Our target was an HTH LysR-type domain-containing protein from Pseudomonadota, possibly a single domain of it: MMAGRFPPLSTLRAFEAAARHLSFTQAAAELFMTQAAINHQIKTLEEWLGLKLFRQMNRRQLLTDKGQAYMAPIQDAL

Our starting binder was a nanobody, numbered here sequentially rather than by an antibody scheme: DVQLQASGGGSVQAGGSLRLSCVASQNISNFLFMGWYRQVPGSQRERVALIARDSTDYAGSVEGRFTISRDNAKNSIYLQMNNLKPEDSAVYYCRAVGLRSYWGQGTQVTVSS

Co-folded model of the target and the binder:
């Protein structure tokens, strides 16, 4: 991940919605995007941070420890 | 730890302009995003403007009049406030967001008729 650059705001909004729903499909519906677009936004943010924010388990989206740690400060500030 | 220092507030007449500055004690590119918030006594702080990499977001009440900007070399963000109205009077706070949220002390803006 390139040090010293902010991630795009759209990736942070996608993360916040996906973290609230624990569902890329529901986040996509809320943001008027496709599920593929949400997944791309999340992957872009994860590449920026150099870490994973979600993991999939039995067709469920779960927050990683870092995903959970980032949720509150991002949600409160957006 | 991170320190944010906001400045540039003051008193102006309606229609006037002010420019707020917020200087961080560390490289601002280490944050996910930054923003300006404002608070009138007795109310909660409200979001005014956010800035991320190449994107900004504004509260509807200030869109078209306020511009947030960033100068990485000076570890600073700014809020250019044009066509000020009395309802813009508040204490303005800058905020930096990462794994934690950091707040500046605030700078008073007073707009009179």
């Amino acid at each position: 991940m390139m040090a010293g650059r902010f991630p795009p705001l759209s990736t942070l909004r996608a993360f916040e919605a996906a973290a609230r729903h624990l569902s890329f499909t529901q986040a996509a519906a809320e943001l008027f995007m496709t599920q593929a677009a949400i997944n791309h936004q999340i992957k872009t943010l994860e590449e920026w941070l150099g870490l994973k924010l979600f993991r999939q388990m039995n067709r469920r989206q779960l927050l990683t420890d870092k995903g959970q740690a980032y949720m509150a400060p991002i949600q409160d500030a957006l | 730890d991170v320190q944010l220092q906001a400045s540039g507030g003051g008193s102006v007449q309606a229609g006037g302009s002010l420019r707020l500055s917020c200087v961080a004690s560390q490289n601002i590119s280490n944050f996910l995003f930054m923003g300006w918030y404002r608070q009138v006594p007795g109310s909660q702080r409200e979001r005014v403007a956010l800035i991320a990499r190449d994107s900004t977001d504004y509260a509807g009440s200030v869109e078209g009049r306020f511009t947030i900007s960033r100068d990485n070399a000076k570890n600073s963000i700014y809020l250019q406030m044009n066509n000020l109205k009395p309802e813009d009077s508040a204490v303005y706070y800058c905020r930096a967001v990462g794994l934690r949220s950091y707040w500046g002390q605030g700078t008073q803006v007073t707009v009179s008729s």

Let's look at the site. The target offered an N-terminal loop carrying Arg5, Phe6, Pro7 and Pro8, followed by a helix with Leu9, Leu12 and Arg13. Beside these lay a largely hydrophobic surface that included Tyr70, Pro73, Ile74, Ala77 and Leu78. The nanobody's CDR1 reached into the middle, CDR2 ran mainly along the loop and that first helix, and CDR3 covered the helix bearing Asp76.

All the structures and binding effects that follow were computed, and it would take experiments to confirm them. Each mutant of the binder was built from the running best and compared with it.

## Mutant 1: I51T and V97I

The pair I51T in CDR2 and V97I in CDR3 was predicted to weaken binding greatly. The binder's Ile51 had only grazed target Phe6, while its Val97 had rested on target Pro73 and Ala77. The mutant could not be placed reliably, so we had no new contacts to read. Ile51 may have supported CDR2 from within, but this comparison could not separate the two mutations.

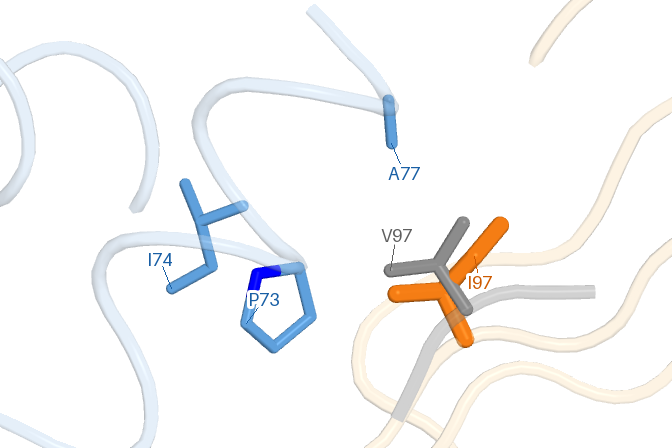
V97I beside target Pro73, Ile74 and Ala77, with the old side chain in gray, the new one in orange and target residues in blue. In every panel, a dashed line is a polar contact in that particular model; the text follows the consensus of the predictions, so the two can differ.

## Mutant 2: F33A

With F33A in CDR1, computed binding went down. The phenylalanine ring had lain against target Leu12, Ala77 and Leu78, linking two parts of the site. Alanine's methyl group probably could not span that distance, and no dependable bound structure emerged.

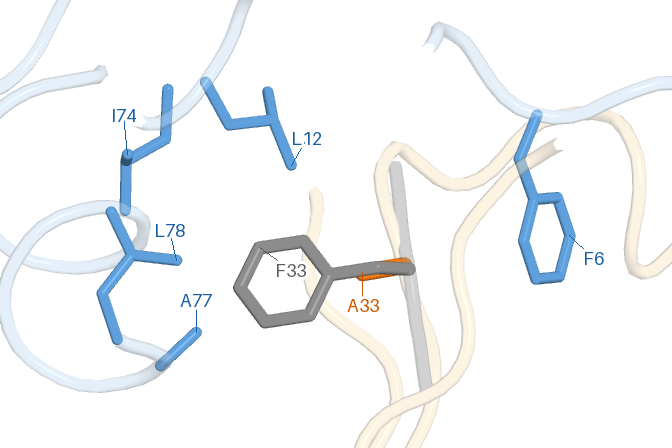
F33A among target Phe6, Leu12, Ile74, Ala77 and Leu78.

## Mutant 3: L32I

Next door in CDR1, L32I was predicted to be harmful. The leucine had nestled among target Pro7, Leu12, Tyr70 and Ile74, whereas the mutant's placement was uncertain. Isoleucine has the same atoms but branches closer to the backbone, which suggested that this hydrophobic pocket was sensitive to shape.

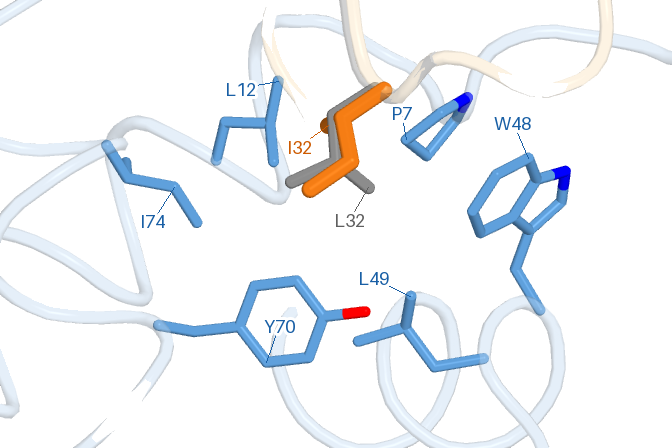
L32I surrounded by target Pro7, Leu12, Trp48, Leu49, Tyr70 and Ile74.

## Mutant 4: S29F and V97I

Combining S29F in CDR1 with V97I gave what was expected to be a weaker binder. The serine had brushed target Gly4, Arg5 and Phe6, and phenylalanine now pressed against them. The binder's Ile97 kept valine's contacts with target Pro73 and Ala77, and its Leu32 even picked up target Leu49. These contacts did not explain the decline. Notice that a fuller interface did not guarantee a better prediction.

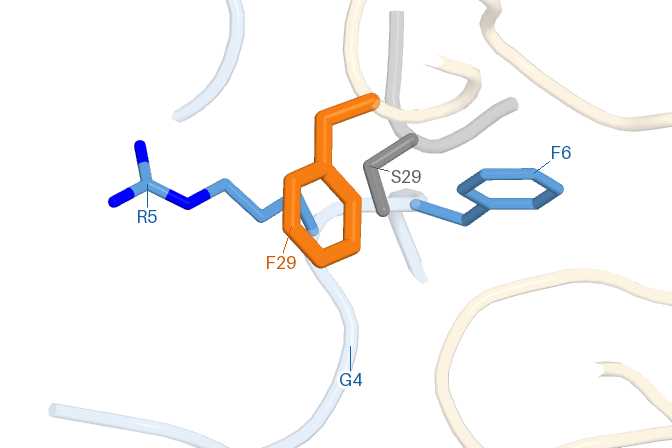
S29F alongside target Gly4, Arg5 and Phe6.

## Mutant 5: R95Y

R95Y, in CDR3, sent computed binding sharply down. The arginine had formed a salt bridge with target Asp76 and leaned on target Ala77. Tyrosine offered bulk without positive charge, and the mutant found no convincing position. Losing the charge pair was a likely cause.

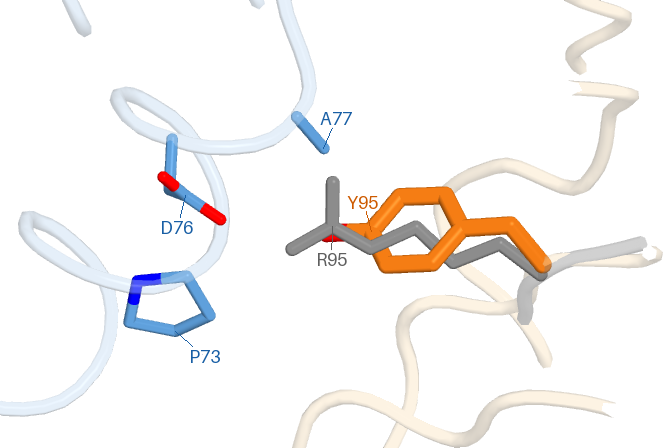
R95Y laid onto the earlier design's pose, near target Pro73, Asp76 and Ala77.

## Mutant 6: L50T

The CDR2 mutation L50T was predicted to be very harmful. The binder's Leu50 had made a hydrophobic contact with target Leu78. Threonine, being shorter and more polar, probably covered that residue poorly, although the modelled complex was too uncertain to show this.

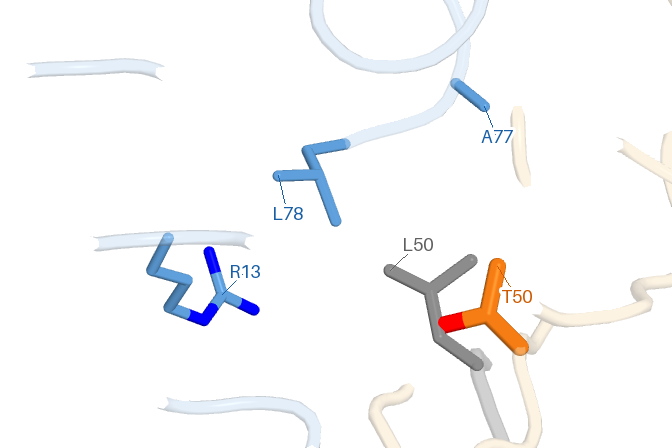
L50T with target Arg13, Ala77 and Leu78.

## Mutant 7: I51N and R53I

With I51N and R53I, both in CDR2, the nanobody was expected to be a much weaker binder. Its Ile51 had scarcely reached target Phe6, but its Arg53 had stretched along target Phe6, Pro7 and Pro8, with a hydrogen bond between its backbone and that of Pro7. The arginine also sat near target Arg5, so you might have expected relief from removing a like charge. Yet no reliable pose remained. Lost packing, or a polar residue at position 51, may have outweighed any such relief.

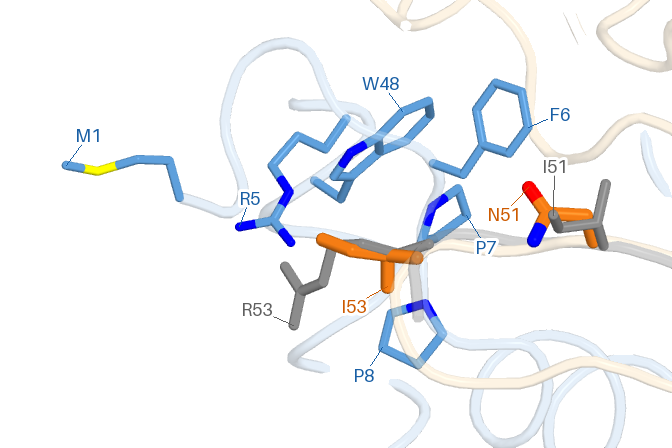
R53I and I51N near target Arg5, Phe6, Pro7, Pro8 and Trp48.

## Mutant 8: V97R and G98R

Computed binding fell steeply when CDR3 received V97R and G98R. The valine had covered target Pro73 and Ala77, and the glycine had lightly touched target Tyr70 and Pro73. The mutant's contacts could not be established. Two long, positive side chains plausibly suited this mostly nonpolar patch badly, and the loop may also have needed glycine's flexibility.

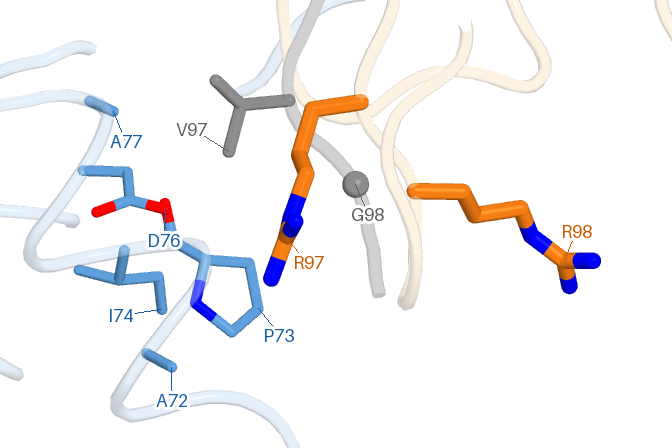
V97R and G98R beside target Ala72, Pro73, Ile74, Asp76 and Ala77.

## Mutant 9: F33Y and R53V

Together, F33Y in CDR1 and R53V in CDR2 were predicted to weaken binding severely. Tyrosine added a hydroxyl to a ring that had faced nonpolar target Leu12, Ala77 and Leu78. Valine lacked arginine's reach along the target's N-terminal loop. Either could have been costly, and there was no trustworthy pose to consult. The starting design was still the running best.

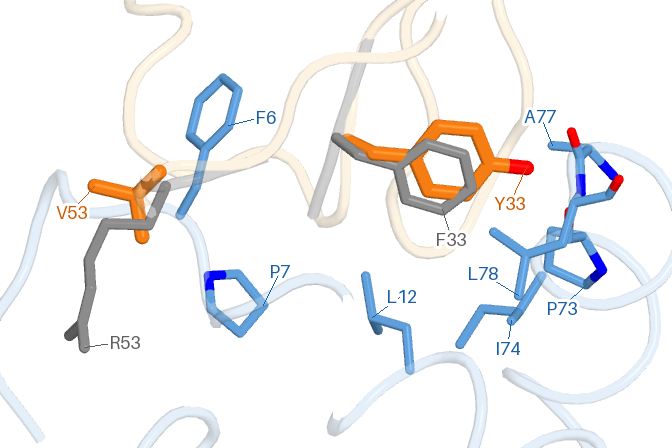
R53V and F33Y laid onto the earlier design's pose, with target Phe6, Pro7, Leu12, Ala77 and Leu78.

## Mutant 10: S55D

The CDR2 mutation S55D was predicted to strengthen binding. Serine had made a hydrogen bond to the backbone of target Leu9. Aspartate kept that bond and added packing against target Pro8 and Leu9, although the binder's Met34 lost contact with target Phe6.

Why might aspartate have suited this spot? Target Leu9 sat at the start of a helix, where exposed backbone NH groups often welcome a negative charge. That explanation was an inference, but the gain belonged to this mutation alone, and S55D entered the running best.

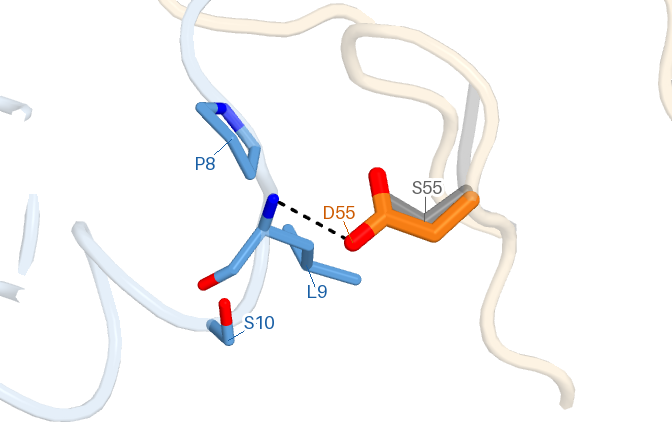
S55D next to target Pro8, Leu9 and Ser10.

## Mutant 11: S29N and A52P

Adding S29N in CDR1 and A52P in CDR2 was predicted to be very harmful. In the running best, the serine had lain against target Arg5 and the alanine against target Leu9. The mutant had no well-defined placement. Proline restricts the backbone and may have distorted CDR2, though the asparagine could also have contributed.

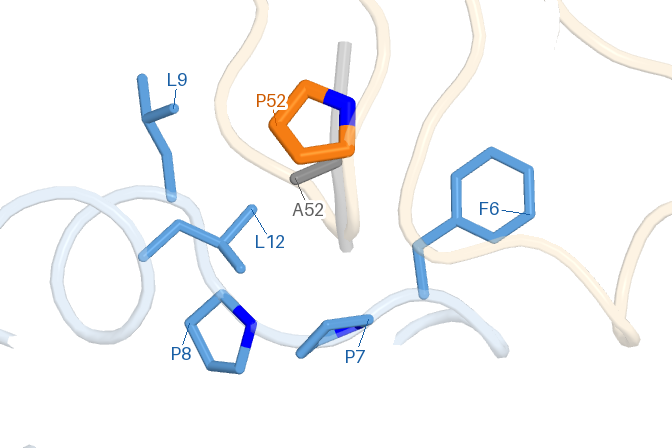
A52P with target Phe6, Pro7, Pro8, Leu9 and Leu12.

## Mutant 12: L32Y and D55W

L32Y in CDR1 with D55W in CDR2 was expected to make a far weaker binder. The leucine had been enclosed by target Pro7, Leu12, Trp48, Tyr70 and Ile74, a space that tyrosine may have overfilled. Tryptophan, meanwhile, replaced the carboxylate that had bonded to the backbone of target Leu9. Both were plausible liabilities, but no credible complex was obtained.

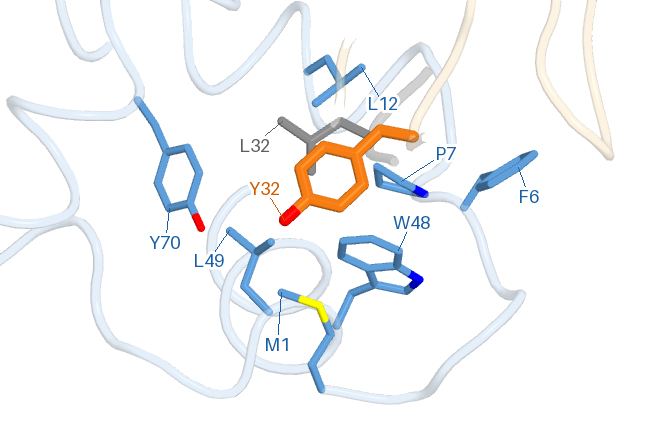
L32Y among target Phe6, Pro7, Leu12, Trp48, Leu49 and Tyr70.

## Mutant 13: I28P and T56A

With I28P in CDR1 and T56A in CDR2, computed binding went up. The isoleucine had rested on target Phe6, whereas proline merely skimmed target Arg5. Binder position 56 hardly touched target Leu9 before or after. The gains appeared elsewhere: the binder's Met34 returned to target Phe6, and its Arg53 gained packing against target Pro7. Perhaps the loops had settled differently, though neither mutation could be credited alone. Both were carried forward.

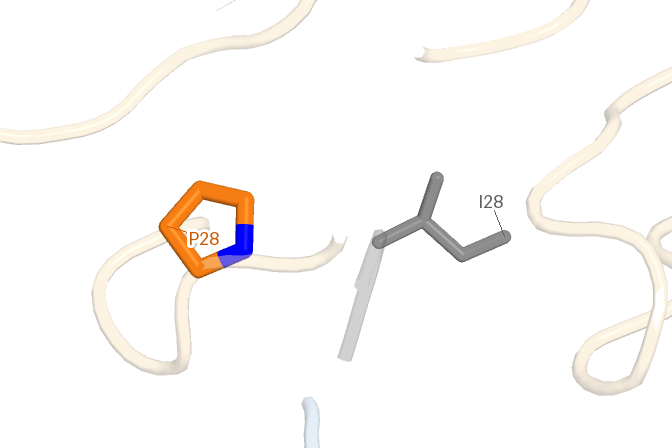
I28P with the old binder laid onto the new pose, and no target residue close enough to be drawn.

## Mutant 14: F31L and L99T

The pair F31L in CDR1 and L99T in CDR3 was predicted to be helpful. The phenylalanine had packed against target Phe6, while leucine only brushed target Arg5, Phe6 and Trp48. Threonine at position 99 kept the contact with target Tyr70 but gave up target Ala69, and the binder's Asp55 lost its packing on target Pro8. These thinner contacts offered no clear reason for the improvement. Both mutations joined the running best.

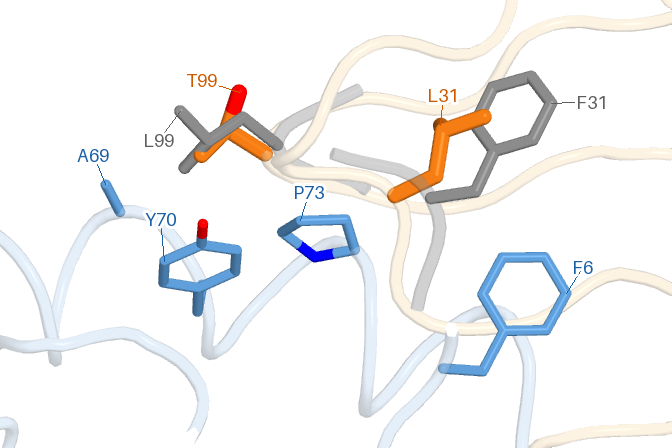
L99T and F31L with target Phe6, Ala69, Tyr70 and Pro73.

## Mutant 15: A52W and R53K

A52W and R53K, neighbors in CDR2, drove computed binding far down. By now the binder's Arg53 hydrogen-bonded to the backbone of target Ala3, Phe6 and Pro7, and lay against target Ala3, Pro7 and Pro8. Lysine preserved the charge but lacked arginine's broad hydrogen-bonding head. Tryptophan may also have been too large where alanine had met target Leu9. The mutant could not be positioned with confidence.

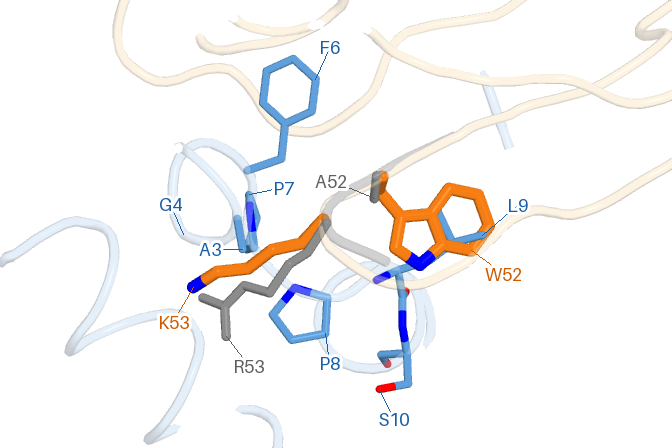
R53K and A52W laid onto the earlier design's pose, near target Ala3, Phe6, Pro7, Pro8 and Leu9.

## Mutant 16: L32I and A52W

Pairing L32I in CDR1 with A52W in CDR2 was predicted to weaken binding greatly. The first changed the shape presented to the pocket around target Leu12 and Ile74, and had already been unfavorable alone in the starting design. The second probably crowded target Leu9, though it was never tested alone. No reliable pose emerged, and the running best stayed as it was.

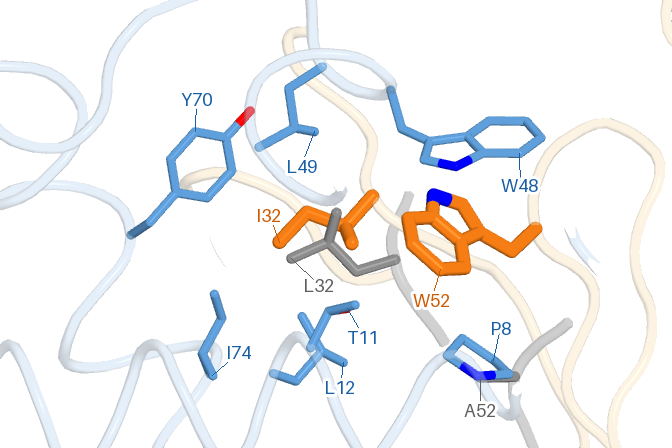
L32I and A52W with target Pro8, Leu12, Trp48, Tyr70 and Ile74.

## The overall best and its lessons

Mutant 14 was the overall best, carrying I28P, F31L, S55D, T56A and L99T. It was expected to be a much stronger binder than the starting design, with moderate confidence in its modelled interface.

Its sequence was: DVQLQASGGGSVQAGGSLRLSCVASQNPSNLLFMGWYRQVPGSQRERVALIARDDADYAGSVEGRFTISRDNAKNSIYLQMNNLKPEDSAVYYCRAVGTRSYWGQGTQVTVSS

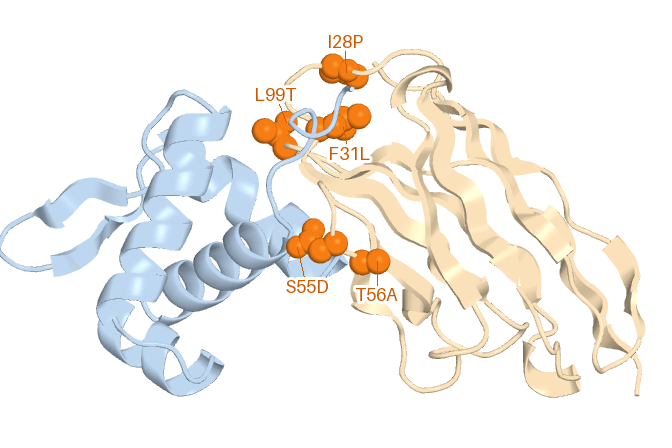
The whole final complex, with the target in pale blue, the binder in pale orange and side chains that differ from the start as orange spheres.

So what did this target want? The predictions favored a hydrophobic center, with binder Leu32 in the pocket lined by target Pro7, Leu12, Trp48, Tyr70 and Ile74, and binder Phe33 across target Leu12, Ala77 and Leu78. The binder's Leu50 and Val97 extended that nonpolar surface, and its small Ala52 fitted against target Leu9.

Around the center, they favored well-matched polar groups. Binder Arg95 paired with target Asp76, binder Arg53 followed the backbone of the target's N-terminal loop, and binder Asp55 met the helix start at target Leu9. Binder Asp57 also kept a salt bridge to target Arg13, though that position was never varied. At the edges, the binder's Pro28 with Ala56, and Leu31 with Thr99, were favored as pairs.

The predictions argued against reshaping or shrinking the central hydrophobic side chains and against replacing the binder's Arg95. With less certainty, because those mutations came in pairs, they also argued against replacing its Arg53, putting polar residues at position 51, proline or bulk at 52, or arginines at 97 and 98.